A tryptophan on a beta strand, with an arginine on a strand nearby, marks this site on Protease I from Sphingomonadaceae. Around them lie loops carrying prolines and aspartates, and a helical leucine and isoleucine. The binder is a nanobody. Every structure and binding change described here comes from a computational model, not from observation.

Target sequence: MQTKVLIMASSGFEQDELFVPLERLRAAGCEVKLAAPSRDPIRATVLDDPGRWITPDLSIAEADAAEWDALLLPGGLINPDHLRTDAAAVALVRAFLKGDKAVGAICHGPWLLIEADGVRGRQVTGWRSIRTDLRNAGGMFSDGPVVRDGKLVTAVGPQDSAAFADALLAAAKESLTFPA

Starting nanobody: QVQLQESGGGLVQAGGSLRLSCTTSGFTSDNDFDSWFRQAPGEEREFVGEIKLKDGSTRYADSVKGRFTISRDNAKNTFYLQMNSLKTEDTAVYYCARLGVKRLLGFIYFGLDPWGQGTQVTVSS

Co-folded model of the target and the binder:
């Protein structure tokens, strides 16, 4: 059974927070697809500079949470800032949370979890500048670098992308097995 | 807004070469990129390559590295895509684009201008 992971991003995603998990999860045998606001190519940032391009596999409006085992939310500054105001993006996050799917968010990506009211009472981390945001939304902030609370995985920044992807995969695989 | 006009498409045999042109007009910024994208029938539009206006640095998609070269003639407000060692997989409508890179209040914003009609490249076996 192949684990299916959906990445959701817009232009302005932090380059390593998308590409490192993408490559790592595919090397681990996962099906990994990218959803974005449209099917047009989106562009990474590397901190404040433009980075690589990637073409999405589908639009956010086309995504159905039931088809996936996990949702992965890269950071950057611009990417989650835009998507947290996109009703379809926030609705998709809620759908994964409601479906008891694995959800991962790294760096500023947890802003989307805040919009979805998905951190209340949960152990979480994120970029240091959003610590108070997470606490105000009812989350229990930890310093990271990767924090797992059941099927919710959060991480601090681009240097943690590999460990973040591994933790998200582990969380997704638990939903594919039944305890005895 | 930048106006963009593609030209130079046509029919070419595999292994052949073709040069596309894109004439630009309107405001430019050193932080902008002049880019080529392509779309084959039934597929999504994909990045081909780009040149940064500030320093002339280039980046290419893996599928075209070593075969395609982007250059710019600032005097003519024109940039080019030189396509060598063409493959049937290169058959597509090619679009030029300007990525506007704007910084406001510490945020970076990306804007692509609307797509033009493009120029058809057909590579026959």
């Amino acid at each position: 059974m192949q684990t299916k992971v959906l990445i959701m991003a817009s232009s302005g995603f932090e380059q390593d927070e998308l590409f490192v998990p993408l490559e790592r999860l595919r090397a681990a045998g996962c099906e990994v697809k990218l959803a974005a606001p449209s099917r047009d190519p989106i562009r990474a940032t590397v901190l404040d500079d433009p980075g690589r391009w990637i073409t999405p596999d589908l639009s956010i409006a086309e995504a159905d949470a039931a088809e996936w085992d996990a949702l992965l939310l890269p950071g950057g500054l611009i990417n989650p800032d835009h998507l947290r105001t996109d009703a379809a993006a926030v609705a998709l996050v809620r759908a994964f949370l409601k479906g008891d799917k694995a959800v991962g968010a790294i760096c500023h990506g947890p802003w989307l979890l805040i919009e979805a009211d998905g951190v209340r009472g949960r152990q979480v981390t994120g970029w240091r500048s959003i610590r108070t945001d997470l606490r105000n939304a009812g989350g229990m902030f930890s310093d990271g670098p990767v924090v797992r609370d059941g099927k919710l995985v959060t991480a601090v920044g681009p240097q943690d992308s590999a460990a973040f992807a591994d933790a998200l995969l582990a969380a997704a695989k638990e939903s594919l097995t039944f305890p005895a | 807004q930048v106006q963009l006009q593609e030209s130079g498409g046509g029919l070419v045999q595999a292994g052949g070469s073709l040069r596309l042109s894109c004439t630009t007009s309107g405001f430019t910024s050193d932080n902008d990129f002049d880019s080529w994208f392509r779309q084959a029938p039934g597929e999504e539009r994909e990045f081909v390559g780009e040149i940064k206006l500030k320093d002339g640095s280039t980046r290419y998609a893996d599928s075209v590295k070593g075969r395609f070269t982007i250059s710019r003639d600032n005097a003519k407000n024109t940039f080019y895509l030189q396509m060598n060692s063409l493959k049937t997989e290169d058959t597509a409508v090619y679009y030029c684009a300007r990525l506007g890179v704007k910084r406001l209040l510490g945020f970076i914003y990306f804007g692509l201008d609307p797509w033009g009609q493009g120029t058809q490249v057909t590579v026959s076996s």

Numbering runs sequentially along each chain, without an antibody scheme. The nanobody's framework covers target Trp53 and pairs charges with target Arg39 and Asp40, while its CDR loops reach target Arg43, Pro50 and the helix. Each step is compared with the reference, the best design so far.

Q: Binder Gly111, in CDR3, has no steady contact with the target. Does G111K help or harm binding?

A: It helps, the model predicts, and joins the reference. Lys111 finds no steady partner either, but target Ile78 now meets binder Phe107 and Tyr109 instead of Ile108. Replacing a flexible glycine may change how the loop settles.

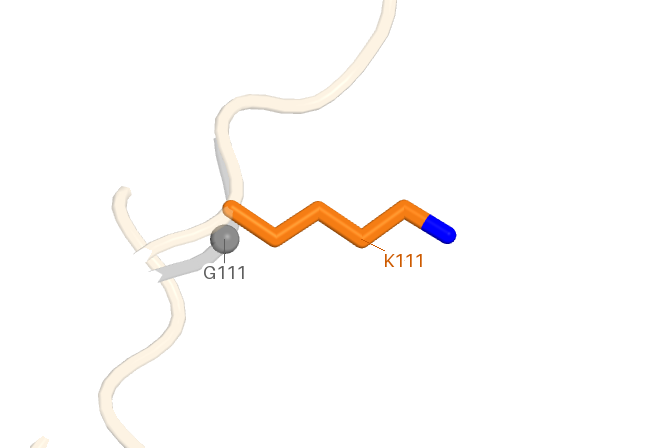
G111K, with the old residue gray and the new one orange; target residues, blue in these close-ups, are too distant to be drawn here. In every panel, a dashed line is a polar contact in that particular model; the discussion ignores those that don't recur across predictions.

Q: Binder Phe107, in CDR3, rests against target Leu77 and Ile78. Would F107G outcompete the reference?

A: Yes, it is predicted to, and it becomes the new reference. Gly107 only grazes those two residues, so packing does not explain the gain. Perhaps backbone freedom matters more here than hydrophobic contact.

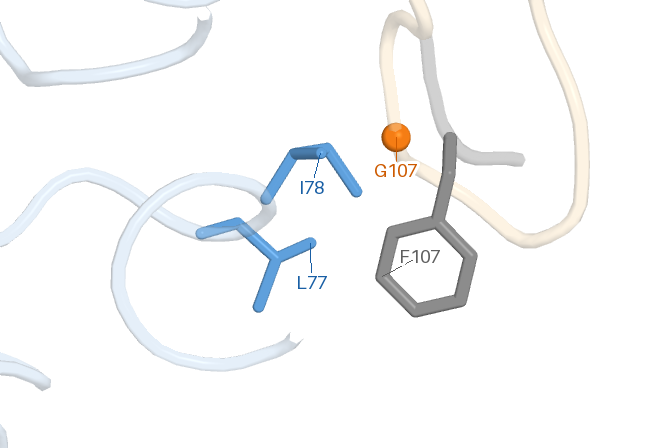
F107G beside target Leu77 and Ile78.

Q: Binder Leu112, in CDR3, lies against target Trp53. L112I would impair recognition: true?

A: True, predicted recognition suffers, so leucine stays. Ile112 still meets Trp53, while binder Arg45 loses its packing against target Pro41. Isoleucine branches closer to the backbone, which may fit this stretch less comfortably.

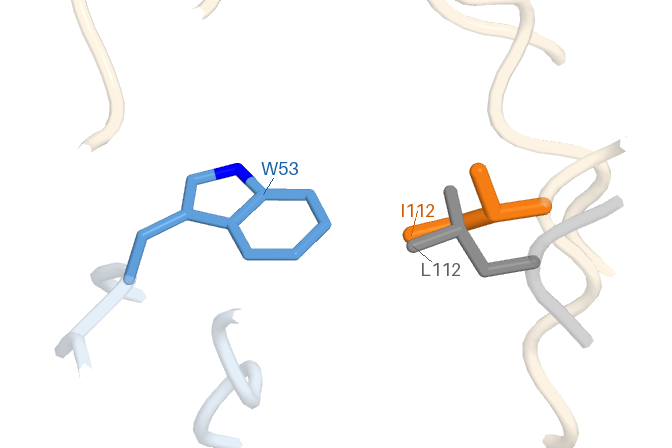
L112I beside target Trp53.

Q: Binder Tyr109, in CDR3, leans on target Ile78. Is Y109V a help or a harm?

A: Neither, really, in the prediction, and the reference keeps tyrosine. Val109 hardly reaches Ile78, suggesting that this contact contributes little.

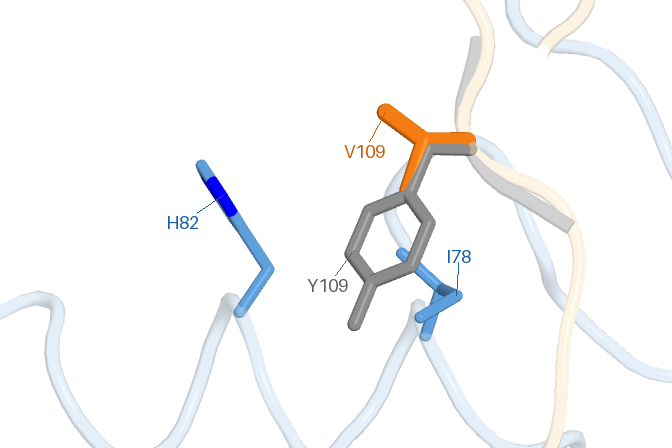
Y109V with target Ile78 and His82.

Q: Binder Ile108, in CDR3, nestles against target Thr45, Asp48, Asp49 and Pro50. Would I108W beat the reference to the target?

A: No, it is expected to lose by a wide margin, and is dropped. Trp108 touches Asp48 and hydrogen-bonds to its backbone but gives up the other partners. Binder Phe110 also stops packing against target Arg43, as does binder Arg45 against target Pro41. The indole is probably too bulky for this spot.

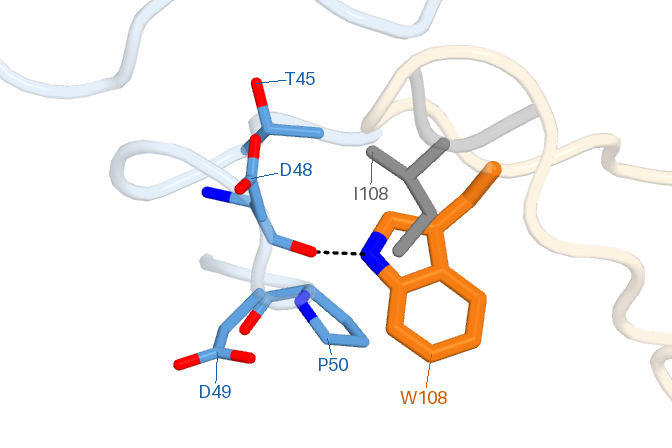
I108W with target Thr45, Asp48, Asp49 and Pro50.

Q: Binder Glu50, in CDR2, forms a salt bridge with target Arg43. Is it true that E50A would impair recognition?

A: True, and severely, by the model's account. Glutamate stays. The variant cannot be placed on the target with confidence, so its contacts are unknown. Alanine cannot form a salt bridge, which suggests that the charge pair helps anchor the complex.

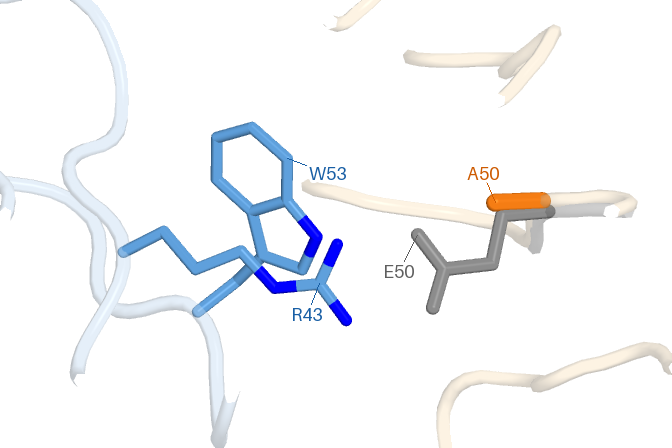
E50A, laid onto the earlier design's pose, with target Arg43 and Trp53.

Q: Binder Asp113, in CDR3, has no consistent partner on the target. Does D113S help or harm?

A: It helps predicted binding and is carried forward. Ser113 has no consistent partner either, and binder Ile108 loses touch with target Asp49, so the contacts offer no explanation. Shedding a negative charge might suit a site with several aspartates.

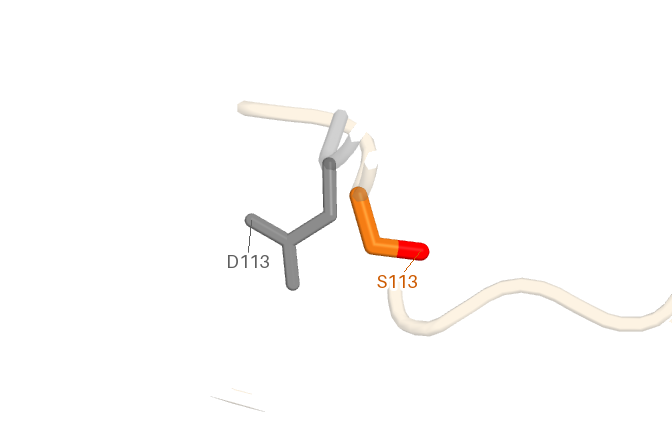
D113S, with no target residue near enough to draw.

Q: Binder Arg59, in CDR2, touches target Gly51 and hydrogen-bonds to its backbone, while sitting near the like charge of target Arg43. Would R59H outcompete the reference?

A: Plausibly not; the model has them evenly matched, and arginine remains. His59 makes no steady contact, and binder Ile108 regains target Asp49. Losing a hydrogen bond and relieving a repulsion may roughly cancel.

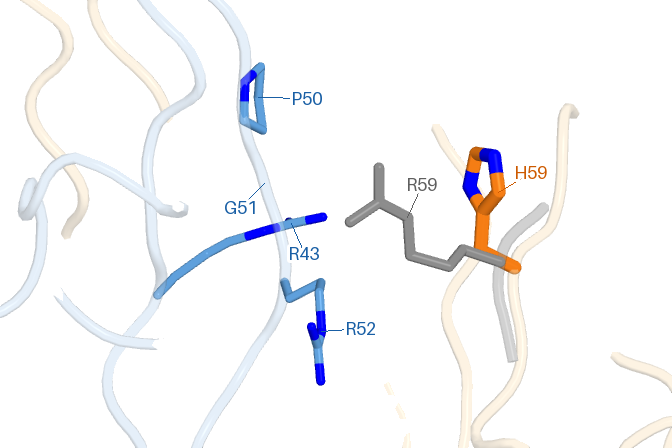
R59H with target Arg43, Pro50, Gly51 and Arg52.

Q: Binder Arg103, in CDR3, forms a salt bridge with target Asp49 and a hydrogen bond to the backbone of target Asp48. R103Y would impair recognition: true?

A: Not true; computed recognition holds steady, and the reference is unchanged. Tyr103 only brushes target Asp48 and Pro50, while binder Ile108 shifts from Pro50 to Asp48 and Asp49. The arginine's polar bonds may be worth little more than those it could make with water.

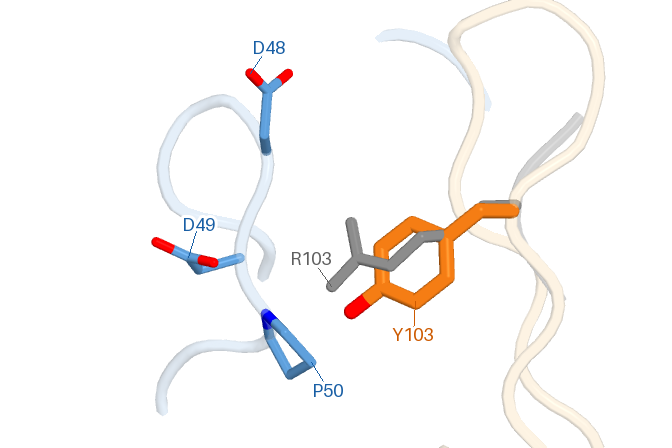
R103Y with target Asp48, Asp49 and Pro50.

Q: In the current reference, binder Ile108 sits against target Thr45 and Pro50. Does I108E help or harm binding?

A: It harms predicted binding and is set aside. Glu108 holds no steady contact, and binder Arg103 loses its bonds to target Asp48 and Asp49. Binder Phe110 and Leu112 pick up target Ile78 and Trp53, respectively. The aspartates probably repel the glutamate, and together with the tryptophan result this points to a compact, nonpolar side chain here.

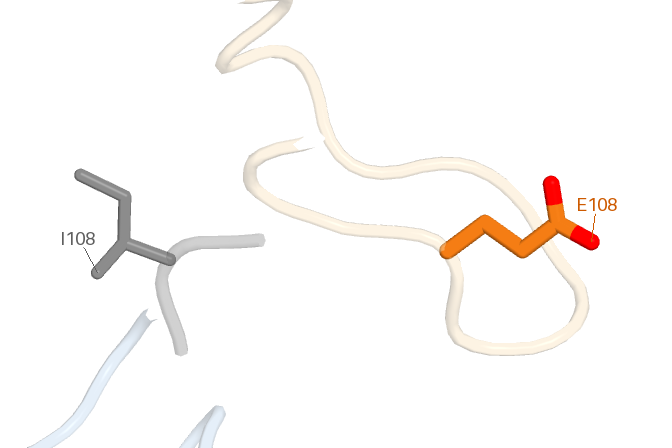
I108E, with the old binder laid onto the new pose and no target residue near enough to draw.

Q: Binder Glu50 still pairs with target Arg43. Would E50D win against the reference?

A: No, it is predicted to lose, so glutamate is kept. Asp50 preserves the salt bridge, and binder Ile108 adds contacts with target Asp48 and Asp49. Aspartate is one carbon shorter and may reach the arginine with poorer geometry. Since alanine costs more, both charge and length appear to count.

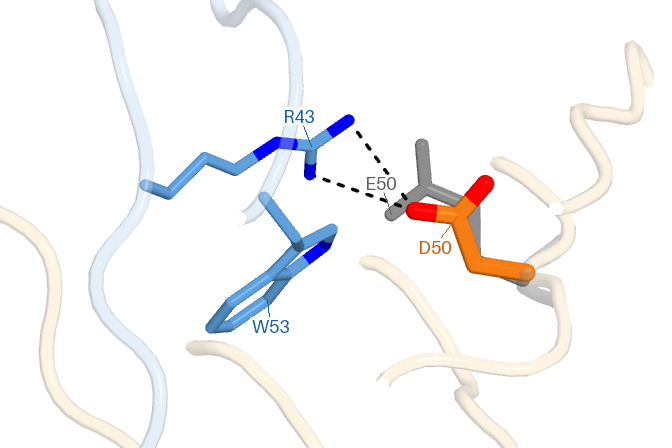
E50D with target Arg43 and Trp53.

Q: Binder Phe33, in CDR1, lies against target Pro50. Is it true that F33P would impair recognition?

A: True, with a large predicted loss, and the reference stands. Pro33 touches target Arg43 instead. Binder Glu50 gains a hydrogen bond to target Trp53, and binder Phe110 reaches target Gly12 and Ile78. However, binder Arg45 loses its salt bridge to target Asp40, and binder Arg103 its bonds to target Asp48 and Asp49. Proline removes the aromatic ring and constrains the backbone, which may shift the whole interface.

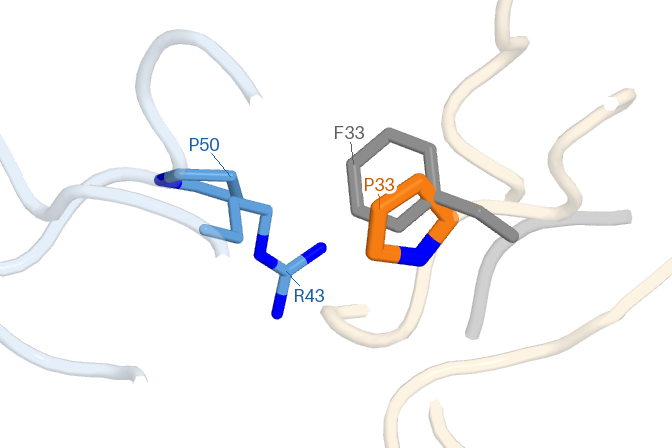
F33P with target Arg43 and Pro50.

Q: F33R puts a positive charge in place of that same binder ring on target Pro50. Help or harm?

A: Harm, according to the model, so phenylalanine stays. Arg33 keeps the Pro50 contact but sits close to the positive target Arg43. Binder Val101, Ile108 and Leu112 gain contacts with target Pro50, Asp49 and Trp53, respectively. Repulsion and the loss of a favorable aromatic-proline pairing probably outweigh these additions.

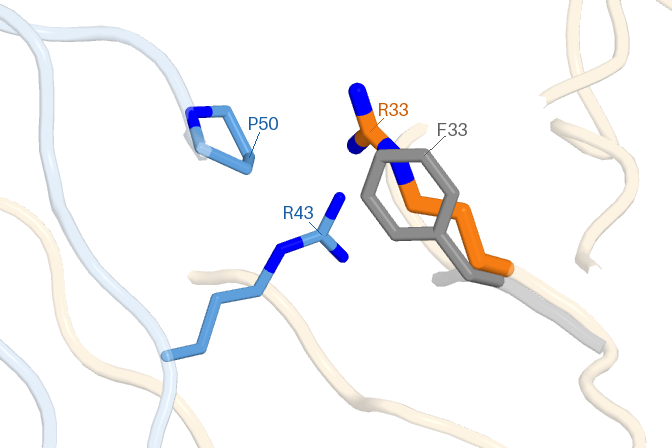
F33R with target Arg43 and Pro50.

Q: Binder Gly107 just skims target Leu77 and Ile78. Would G107P outcompete the reference?

A: No, it is expected to lose, and glycine remains. Pro107 packs against both residues, as phenylalanine does, yet each trails glycine. The loop may need a backbone shape that glycine adopts more easily.

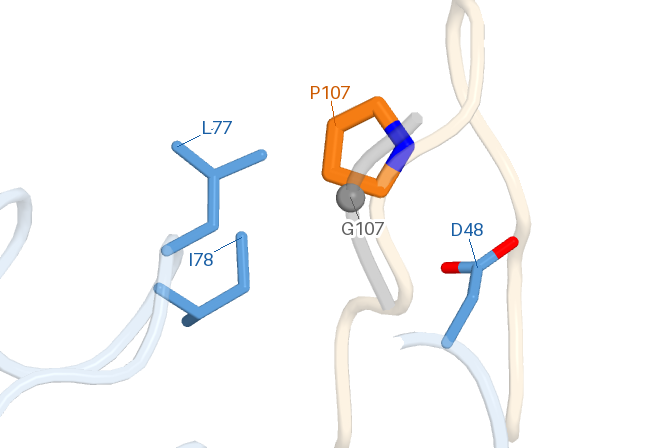
G107P with target Asp48, Leu77 and Ile78.

Q: Binder Tyr109 still rests on target Ile78. Y109F would impair recognition: true?

A: Not true; modelled recognition is about the same, and tyrosine is retained. Phe109 keeps the Ile78 contact, so the hydroxyl looks dispensable. Judging by valine, so does the ring.

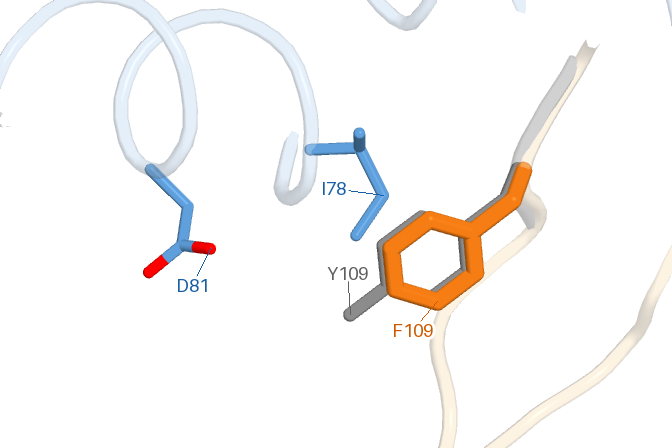
Y109F with target Ile78 and Asp81.

Q: Binder Phe110, in CDR3, tucks among target Ser11, Arg43, Thr45 and Pro50. Does F110Y help or harm?

A: Neither, the model says, and it is not adopted. Tyr110 loses Ser11, keeps the rest and hydrogen-bonds to the backbone of target Ala44, while binder Arg59 stops packing against target Gly51. The new bond may only repay the cost of taking a hydroxyl out of water.

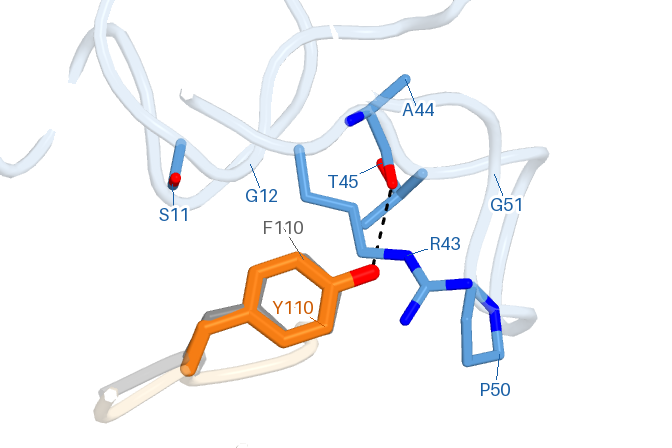
F110Y among target residues including Ser11, Arg43, Ala44, Thr45 and Pro50.

The best design overall is F107G+G111K+D113S. It is predicted to bind far better than the start, with a confidently modelled interface.

Final sequence: QVQLQESGGGLVQAGGSLRLSCTTSGFTSDNDFDSWFRQAPGEEREFVGEIKLKDGSTRYADSVKGRFTISRDNAKNTFYLQMNSLKTEDTAVYYCARLGVKRLLGGIYFKLSPWGQGTQVTVSS

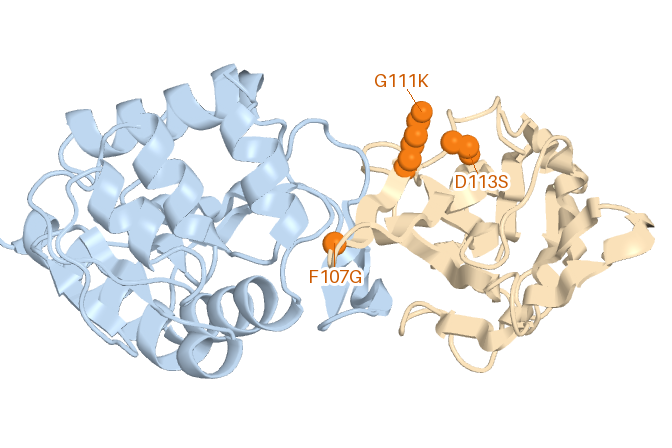
The whole final complex, with the target pale blue, the binder pale orange and the side chains that differ from the start as orange spheres.

The predictions favor a binder that meets target Arg43 with glutamate at position 50 and surrounds target Pro50 with nonpolar side chains: phenylalanine at 33, isoleucine at 108 and an aromatic ring at 110. Binder Phe37, Phe47 and Leu99 cover target Trp53, while binder Glu44 and Arg45 pair with target Arg39 and Asp40, though no step tests these positions.

In CDR3, the model prefers Gly107, Lys111, Leu112 and Ser113, possibly through loop shape or overall charge. Binder positions 59, 103 and 109 tolerate the substitutions tried. The predictions argue against shortening or removing the acid at 50, a bulky or acidic residue at 108, proline or arginine at 33, and phenylalanine or proline at 107.